Antibody Fv variants against a bacterial CoA-binding domain-containing protein

The target was a bacterial CoA-binding domain-containing protein, and the sequence used may represent a single domain of it: MIKKENRIVVLGASANPERYSNQAVARLMEKGYDVIPVNPGRPIVHGLPCLAALSDIRDPVDTVTLYVNPEISNKAAEALCALQPRRVIFNPGSENKELEIKLIKQGINTVTACTLVMLRTGQF

The binder was an antibody Fv, which started from these chains: VH: QVQLVQSGAEVKKPGASVKVSCKASGYIFTNYAINWVRQAPGQGLEWMGWIITKYDETNYAQKVQGRVTMTADTSTSTAYMDLRSLRSDDTAVYYCARKGRVDGTNALAVWGQGTTVTVSS VL: DIVMTQTPLSLSVTPGQPASISCKSSQSVVILFYRTVLYWYLQKPGQPPQLLIYKASDRASGVPDRFSGSGSGTDFTLKISRVEAEDVGIYYCMQDRQTPYTFGQGTKVEIK

Structure prediction before any mutation:
């Protein structure tokens, strides 16, 4: 059984290798994490089929890293709250104060940082 | 160790104000909301509101809307609840509580010791 | 507002005997049909409330296994399999599905 602390969700995972969310999936897999990519289009990202929505996840999750704009992430707010991750990361361009307030009131830790930088520097 | 320590008991007259403090320690104060809950003598628990300490964003229960102000001082890791225009039915023990991580979920699990506020002529 | 209704409001229990407390919510306290945000607290005399149960059925750390929670949707039960003197106090159910967060009226448990 994969432990919760190793399960990482990438919301807005892209099949395009030039996108940071694609690179984040690759880097997380390389580091040995159990990665769940999420994208309504359900592309295959580094061999992983994406789930369509956060609400499809029933396993405990440690971290959700966001690569979507606030309009999209606001629609996911209830699912994030139901998922109860330890941490949600807002990557550059995904900053969302309204969602951050909802997460903090639920006791979910929020981080505004680039996931790829955190992985490179050992801060993830 | 996560801890919330509240200011001491207060005796007030009707029409006055009270400001209760809640000093947090053992965690990063701005990562969590502080909730305020009161309990009148012999009565149950009544949620009064929360403050998001990072942004000073608040949500107040309708019953106290307009009479309560919740604030936070991040430099001292202290939350405050200011209740104005006090009435005798505001006599209660006032608790601060932090909603935070408990195993695989989040809950109001860390509570201050309570502050007794008595409103009497 | 979600109204939380507890029954009974008072129990007098012989030490070592079981106790059972019902909590009914006026509407569902479940998020996305699977995440139950229903809690049980014990308030011992002169103390702040302490968390016993979260997610309707999960014991908080350090809570003895004689405490168990069950139920779903709107109908929940806290059971104490064998009541001890240290269990005396007032038990509250609570929801944080939506603001205002609300508690049941409380159930006072006493030893007779």
């Amino acid at each position: 059984m994969i432990k919760k602390e190793n399960r990482i969700v990438v919301l807005g995972a892209s099949a395009n290798p030039e996108r940071y969310s694609n690179q984040a999936v690759a880097r997380l897999m390389e580091k040995g994490y159990d990665v769940i990519p999420v994208n309504p289009g359900r592309p295959i990202v580094h061999g992983l089929p994406c789930l369509a929505a956060l609400s499809d996840i029933r396993d405990p999750v440690d971290t959700v890293t966001l690569y979507v704009n606030p309009e999209i992430s606001n629609k996911a707010a209830e699912a994030l709250c139901a998922l109860q991750p330890r941490r949600v990361i807002f990557n550059p361009g995904s900053e969302n104060k309204e969602l951050e307030i909802k997460l903090i009131k639920q006791g979910i830790n929020t981080v505004t940082a680039c996931t790829l930088v955190m992985l490179r520097t050992g801060q993830f | 160790q996560v801890q919330l320590v509240q200011s001491g008991a207060e005796v007030k007259k009707p029409g006055a104000s009270v400001k209760v403090s809640c000093k947090a320690s053992g965690y990063i104060f701005t990562n969590y909301a502080i909730n305020w809950v009161r309990q009148a003598p012999g009565q149950g628990l009544e949620w009064m509101g929360w403050i998001i300490t990072k942004y000073d964003e608040t949500n107040y229960a309708q019953k106290v809307q307009g009479r309560v102000t919740m604030t936070a001082d991040t430099s001292t890791s202290t939350a405050y609840m200011d209740l104005r225009s006090l009435r005798s039915d505001d006599t209660a023990v006032y608790y601060c509580a932090r909603k935070g991580r408990v195993d695989g979920t989040n809950a109001l699990a860390v509570w201050g010791q309570g502050t007794t506020v008595t409103v009497s002529s | 507002d979600i109204v939380m209704t507890q029954t009974p409001l008072s129990l007098s229990v012989t030490p070592g005997q079981p106790a059972s407390i019902s909590c009914k919510s006026s509407q569902s306290v479940v998020i996305l049909f699977y995440r139950t945000v229903l809690y049980w607290y014990l308030q011992k005399p002169g103390q702040p409330p302490q968390l016993l149960i979260y997610k309707a059925s999960d014991r908080a750390s350090g809570v003895p296994d004689r405490f168990s929670g069950s139920g779903s949707g709107t109908d929940f039960t806290l059971k104490i399999s064998r009541v001890e003197a240290e269990d005396v106090g007032i038990y509250y159910c609570m929801q944080d599905r939506q603001t205002p967060y609300t508690f049941g009226q409380g159930t006072k448990v006493e030893i007779k």

Binder residues carry the prefix H: for the heavy chain or L: for the light chain, and target residues carry none. Numbering is sequential along each chain and follows no antibody scheme. Every structure here was computed, and every verdict on binding came from a prediction about the interface, with nothing measured.

The site took in two helical stretches and the loops that follow them. On one side, the helix from Lys97 to Gln106 presented Ile101, Ile104 and Lys105 to CDR-H2, with the acidic Glu100 alongside. On the other, Glu78, Ala79 and Ala82 faced CDR-L1. CDR-H3 reached the loop from Gln84 to Arg86, as well as Gln106 and Gly107. Each candidate was made from and compared with the reference, meaning the best design up to that point, initially the starting Fv.

The first candidate combined H:Tyr55 to Asn with L:Asp96 to Asn, and it was far less likely to bind, by the model. The tyrosine, in CDR-H2, had lain against Lys97, Glu100 and Ile101 and hydrogen-bonded to Glu100, whereas the CDR-L3 aspartate had only grazed Gln106. The variant could not be placed reliably on the target, so its contacts were unknown. Loss of the broad aromatic ring seemed the likelier cause, although the two mutations were not separated.

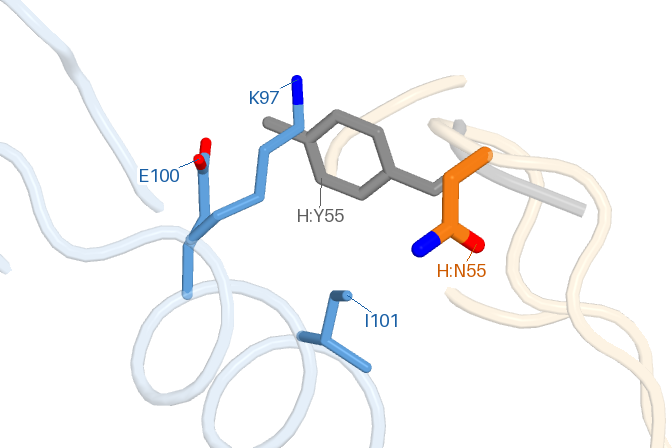
H:Tyr55 to Asn beside Lys97, Glu100 and Ile101, with the old side chain in gray, the new one in orange and target residues in blue. Dashes in these pictures mark polar contacts in a single prediction; some don't hold up in repeat predictions, and the text doesn't count them.

With H:Lys54 to Glu and H:Asn106 to Arg, predicted affinity fell steeply. H:Lys54 had formed a salt bridge with Glu100, so a glutamate there would set one acid against another. H:Asn106, in CDR-H3, had hydrogen-bonded to Gln84 through both backbone and side chain while nestling against Gln106 and Gly107, a space that may be too tight for arginine. No dependable binding geometry emerged, and either mutation could have been responsible.

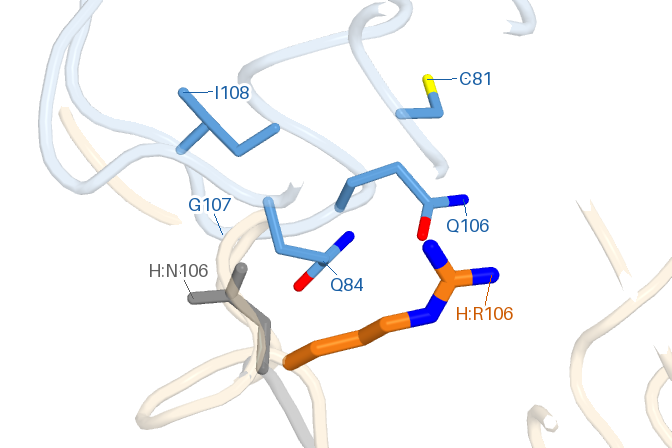
H:Asn106 to Arg near Gln84, Gln106 and Gly107, with the variant laid onto the earlier design's pose.

L:Val29 to Leu, in CDR-L1, outperformed the reference in silico and was carried forward. Neither side chain made lasting contact with the target, but the contacts of the surrounding loop changed. L:Phe33 came to rest on Leu54, Ser55 and Ala79, while packing was lost between L:Ile31 and Glu78, L:Tyr34 and Arg58, and L:Arg35 and Ala82. The larger leucine probably acted indirectly, reshaping the loop so that the phenylalanine could cover a largely nonpolar patch.

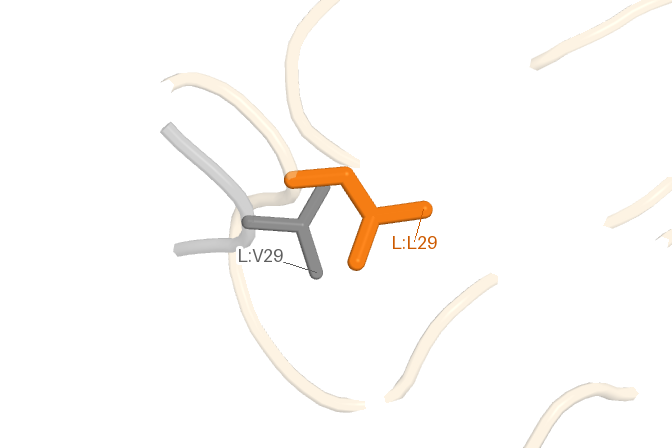
L:Val29 to Leu, with no target residue close enough to be drawn.

Pairing H:Lys99 to Glu with L:Arg35 to Ala made the modelled interface deteriorate severely. The CDR-H3 lysine had leaned on Gln106, and the CDR-L1 arginine on Gln84. Both mutations removed a long, positively charged side chain from beside a target glutamine. With no trustworthy model of the new complex, the effects of charge and lost packing could not be told apart.

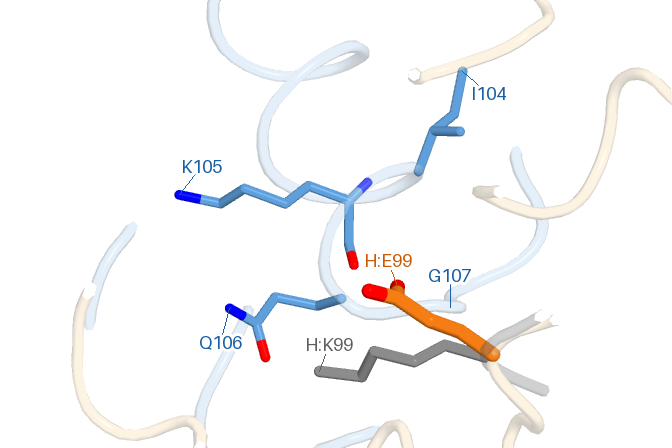
H:Lys99 to Glu near Ile104, Lys105, Gln106 and Gly107, with the variant superimposed on the earlier design's pose.

H:Tyr55 to Thr, made alone, scored far below the reference in the prediction. The model found no convincing way to seat this Fv, and here the loss could be assigned to one position. Threonine retains a hydroxyl, but it is presumably too short to reach Glu100 or to cover Lys97 and Ile101 as the ring had. The same reasoning fitted the earlier asparagine, which is also small and polar.

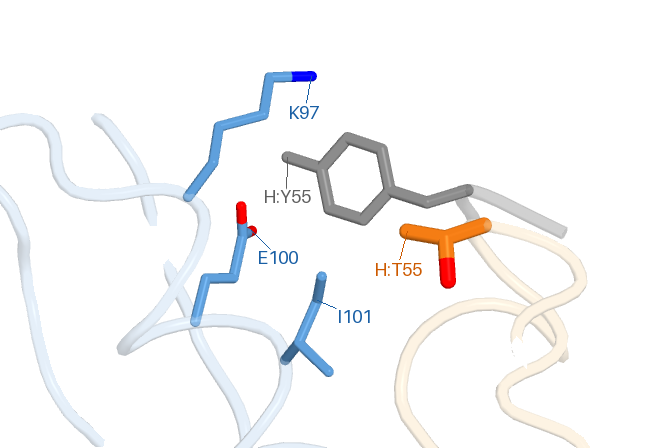
H:Tyr55 to Thr, shown with Lys97, Glu100 and Ile101.

A candidate carrying H:Lys54 to His and L:Leu32 to Tyr underperformed badly in silico. Histidine is shorter than lysine and mostly uncharged at neutral pH, making it a poor substitute in the salt bridge to Glu100. The CDR-L1 leucine had sat against Glu78 and Ala79, where a tyrosine might be too bulky. Both explanations remained inferences, since the position of this variant on the target was uncertain.

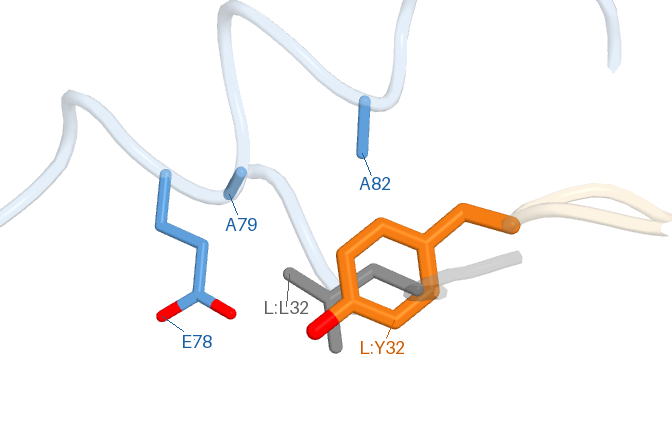
L:Leu32 to Tyr next to Glu78, Ala79 and Ala82.

After H:Asn31 to Lys and H:Ile52 to Val, predicted affinity rose sharply, and this candidate became the reference. In CDR-H1, the lysine kept the asparagine's hydrogen bond to Asn109 and also reached the backbone of Thr110, in the same target strand. In CDR-H2, the valine stayed against Ile101 and Ile104 but, in this model, no longer met Lys105. Nearby, H:Ala33 gained contact with Lys105 and H:Lys54 with Ile104, while H:Asn106 lost its packing against Gln84. A longer hydrogen-bond donor and a closer fit around the smaller valine could each have helped, but neither was tested alone.

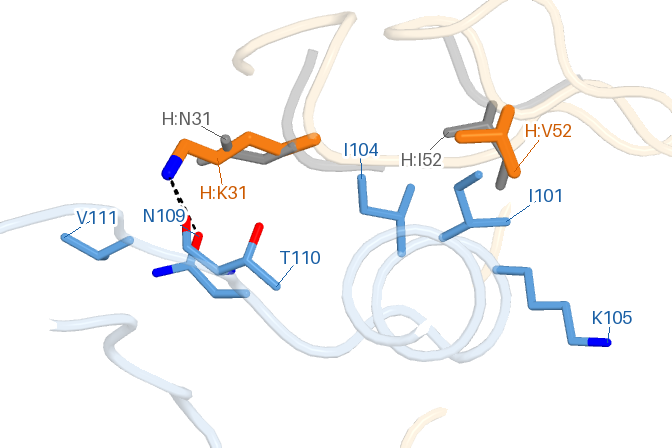
H:Asn31 to Lys and H:Ile52 to Val, with Ile101, Ile104, Lys105, Asn109 and Thr110.

L:Arg35 to His left the Fv less likely to bind, by the model. The arginine had hydrogen-bonded to the backbone of Ala82 and lain along Gln84, whereas the histidine merely brushed Ala82 and Leu83. Added contacts of H:Val52 with Lys105 and L:Leu32 with Ala82 did not compensate. Arginine's length and flexibility appeared to suit the place where this helix gives way to a loop.

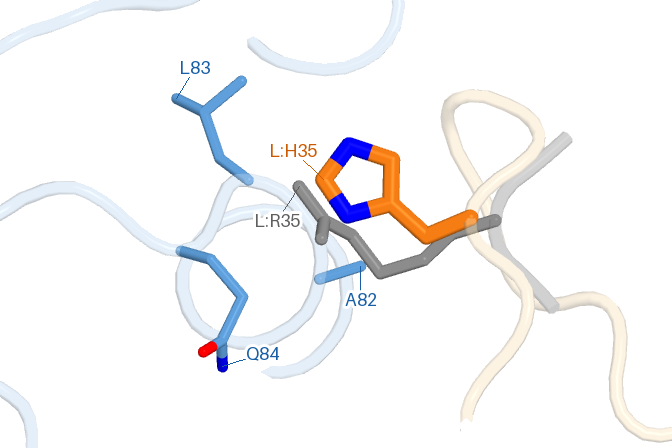
L:Arg35 to His beside Ala82, Leu83 and Gln84.

When L:Leu32 to Val accompanied L:Arg35 to His, the computed interface scored far below the reference. The valine touched Glu78 and Ala82, where the leucine had touched Glu78 and Ala79. This time the histidine kept the hydrogen bond to the Ala82 backbone, though it again missed Gln84. The drop was larger than with histidine alone, suggesting that the shorter, beta-branched valine carried a cost of its own in this setting.

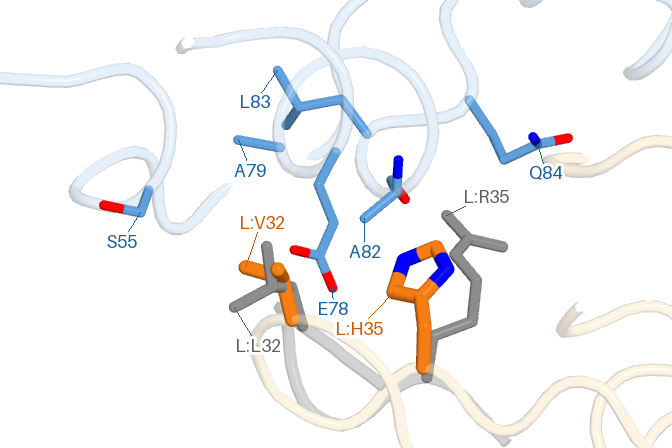
L:Leu32 to Val and L:Arg35 to His, with Glu78, Ala79, Ala82 and Gln84.

H:Gly100 to Lys together with L:Thr99 to Glu improved the modelled interface, and both were kept in the new reference. The CDR-L3 threonine had made no consistent contact, but the glutamate lay against Lys105 and formed a salt bridge with it. In CDR-H3, neither the glycine nor the lysine engaged the target steadily, although H:Asn106 gained packing against Gln106 and a hydrogen bond to its backbone. The new charge pair was the most direct explanation, but the lysine may also have helped by altering its loop.

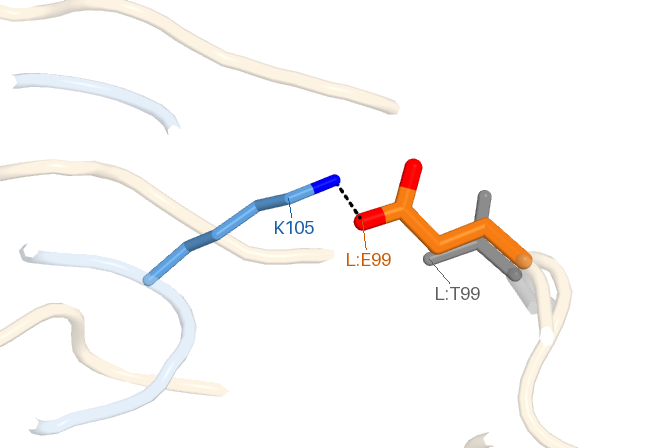
L:Thr99 to Glu, shown with Lys105 of the target.

H:Tyr32 to Phe left predicted affinity about where it was, and the reference stood. Either ring at this CDR-H1 position rested on Gly107, where the lack of a side chain lets a flat group approach the target's backbone. The tyrosine hydroxyl therefore seemed to contribute little.

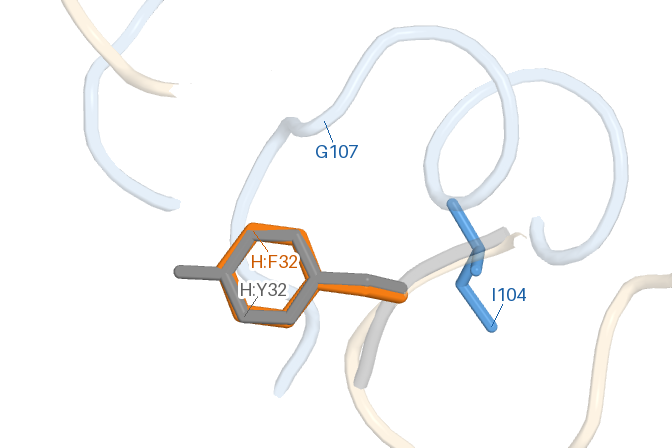
H:Tyr32 to Phe near Ile104 and Gly107.

The candidate with H:Trp50 to Ile performed on a par with the reference in silico and was not retained. The CDR-H2 tryptophan had spanned Ile101 and Lys105, while the isoleucine reached only Lys105. A smaller hydrophobic residue was apparently enough, perhaps because H:Val52, H:Tyr55 and H:Glu57 also covered Ile101.

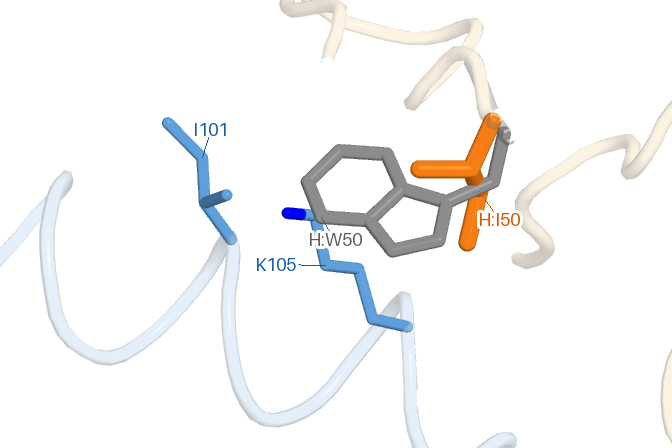
H:Trp50 to Ile beside Ile101 and Lys105.

H:Val52 to Ser and H:Arg101 to Tyr together brought a large fall in predicted affinity. In the reference, the valine had fitted against Ile101, Ile104 and Lys105, but the small, polar serine scarcely reached Ile104. The CDR-H3 arginine had hydrogen-bonded to the backbone of Gln84 and Pro85. Tyrosine gave up those bonds, instead hydrogen-bonding to Lys4 and lying against Lys4, Pro85 and Arg86. Hydrogen bonds from H:Thr105 to Gln84 and from H:Asn106 to the Gln106 backbone also disappeared, although H:Asn106 regained packing against Gln84. Lost hydrophobic cover and lost backbone bonding were both plausible causes.

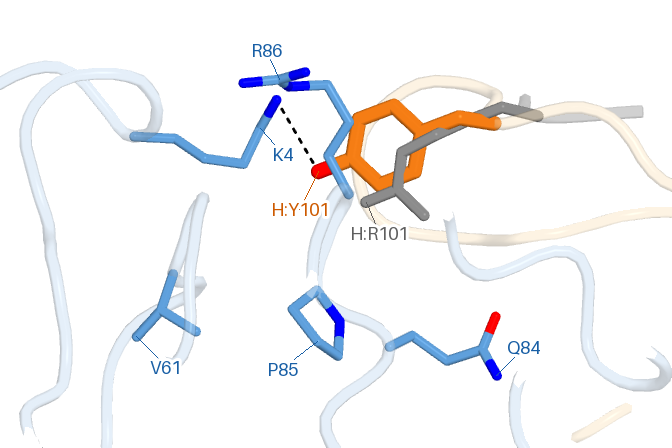
H:Arg101 to Tyr among Lys4, Gln84, Pro85 and Arg86.

With H:Gly104 to Gln, the Fv was about as likely to bind as before, by the model, so the glycine stayed. This CDR-H3 position had only skimmed Lys4 and Gln84. The glutamine made fuller contact with Lys4 and Pro60, but H:Thr105 lost its hydrogen bond to Gln84. These changes either offset each other or mattered little.

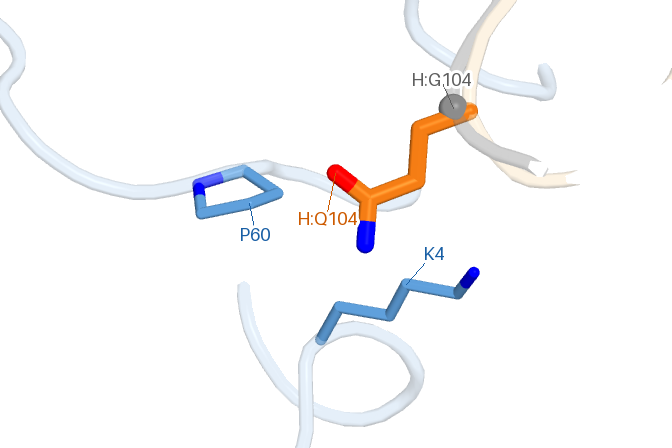
H:Gly104 to Gln, with Lys4 and Pro60.

Combining H:Asp103 to Glu with H:Thr105 to Tyr, both in CDR-H3, made no appreciable difference to predicted affinity, and neither was adopted. The longer acid preserved the salt bridge to Lys4. The tyrosine made only glancing contact with Gln84 in place of the threonine's hydrogen bond, and L:Arg35 also lost its packing there. That hydrogen bond thus looked dispensable.

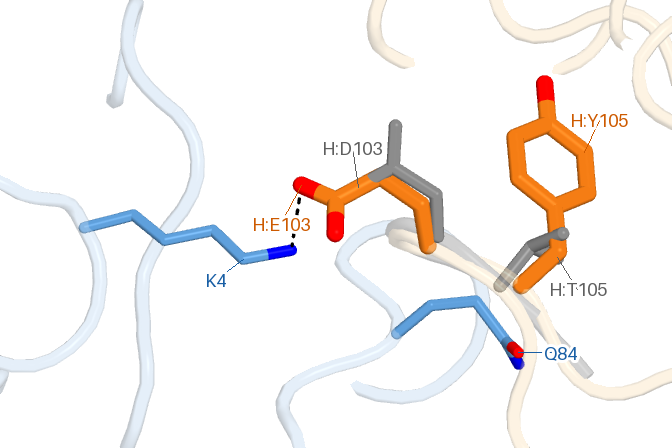
H:Asp103 to Glu and H:Thr105 to Tyr, with Lys4 and Gln84.

H:Gly104 to Asn with L:Asp58 to Asn scored roughly level with the reference in the model and did not replace it. The heavy-chain asparagine sat at the edge of contact with Pro60 and Gln84, and the bond between H:Thr105 and Gln84 was again lost without evident cost. The light-chain position, in CDR-L2, had no stable contact with the target before or after.

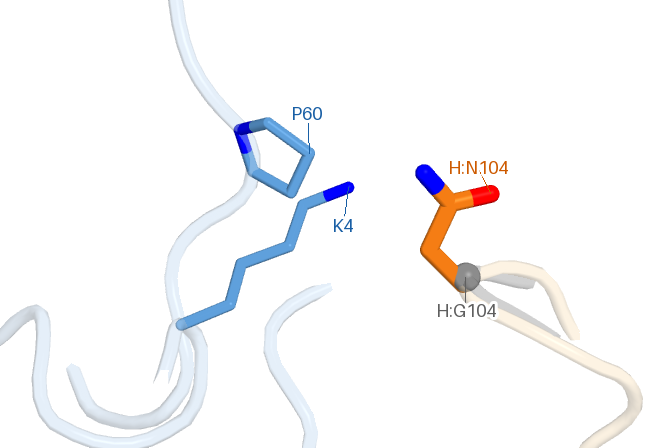
H:Gly104 to Asn near Lys4 and Pro60.

The best design overall carried L:Val29 to Leu, H:Asn31 to Lys, H:Ile52 to Val, H:Gly100 to Lys and L:Thr99 to Glu. It far outperformed the starting Fv in silico, and its interface was predicted with confidence.

Its chains were: VH: QVQLVQSGAEVKKPGASVKVSCKASGYIFTKYAINWVRQAPGQGLEWMGWIVTKYDETNYAQKVQGRVTMTADTSTSTAYMDLRSLRSDDTAVYYCARKKRVDGTNALAVWGQGTTVTVSS VL: DIVMTQTPLSLSVTPGQPASISCKSSQSLVILFYRTVLYWYLQKPGQPPQLLIYKASDRASGVPDRFSGSGSGTDFTLKISRVEAEDVGIYYCMQDRQEPYTFGQGTKVEIK

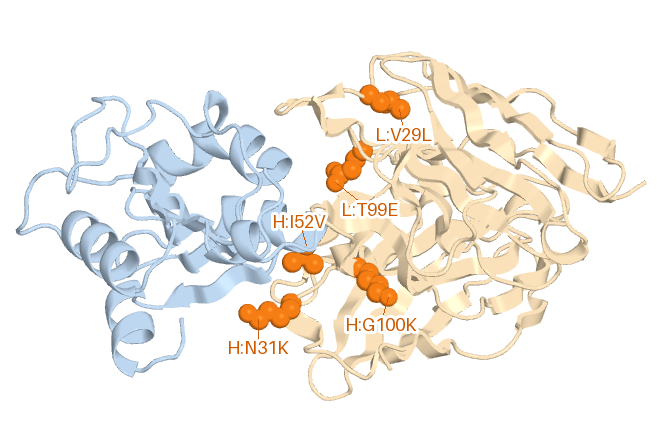
The whole final complex, with the target in pale blue, the binder in pale orange and the side chains that differ from the start as orange spheres.

Along the helix from Lys97 to Gln106, the predictions favored hydrophobic cover flanked by complementary charges. H:Tyr55 had the clearest individual support. Around it, the best design placed H:Val52 on the target's isoleucines, H:Lys54 opposite Glu100 and L:Glu99 opposite Lys105, with H:Lys31 bonding to the strand beyond. At the loop from Gln84 to Arg86, the favored designs kept the hydrogen bonds of H:Arg101 and H:Asn106. Apart from H:Tyr55, all of these preferences rested on paired mutations. Around Ala79 and Ala82, the model preferred the nonpolar L:Leu32 and L:Phe33, apparently supported by L:Leu29, along with the long donor L:Arg35.

The predictions tolerated phenylalanine for H:Tyr32, isoleucine for H:Trp50 and the changes tried from H:Asp103 to H:Thr105, without rewarding them. They argued against small polar residues in place of H:Tyr55 and histidine in place of L:Arg35. With less certainty about the individual culprit, they also argued against removing the positive charge of H:Lys54 or H:Lys99, resizing L:Leu32, making H:Val52 polar, or replacing H:Arg101 with tyrosine or H:Asn106 with arginine.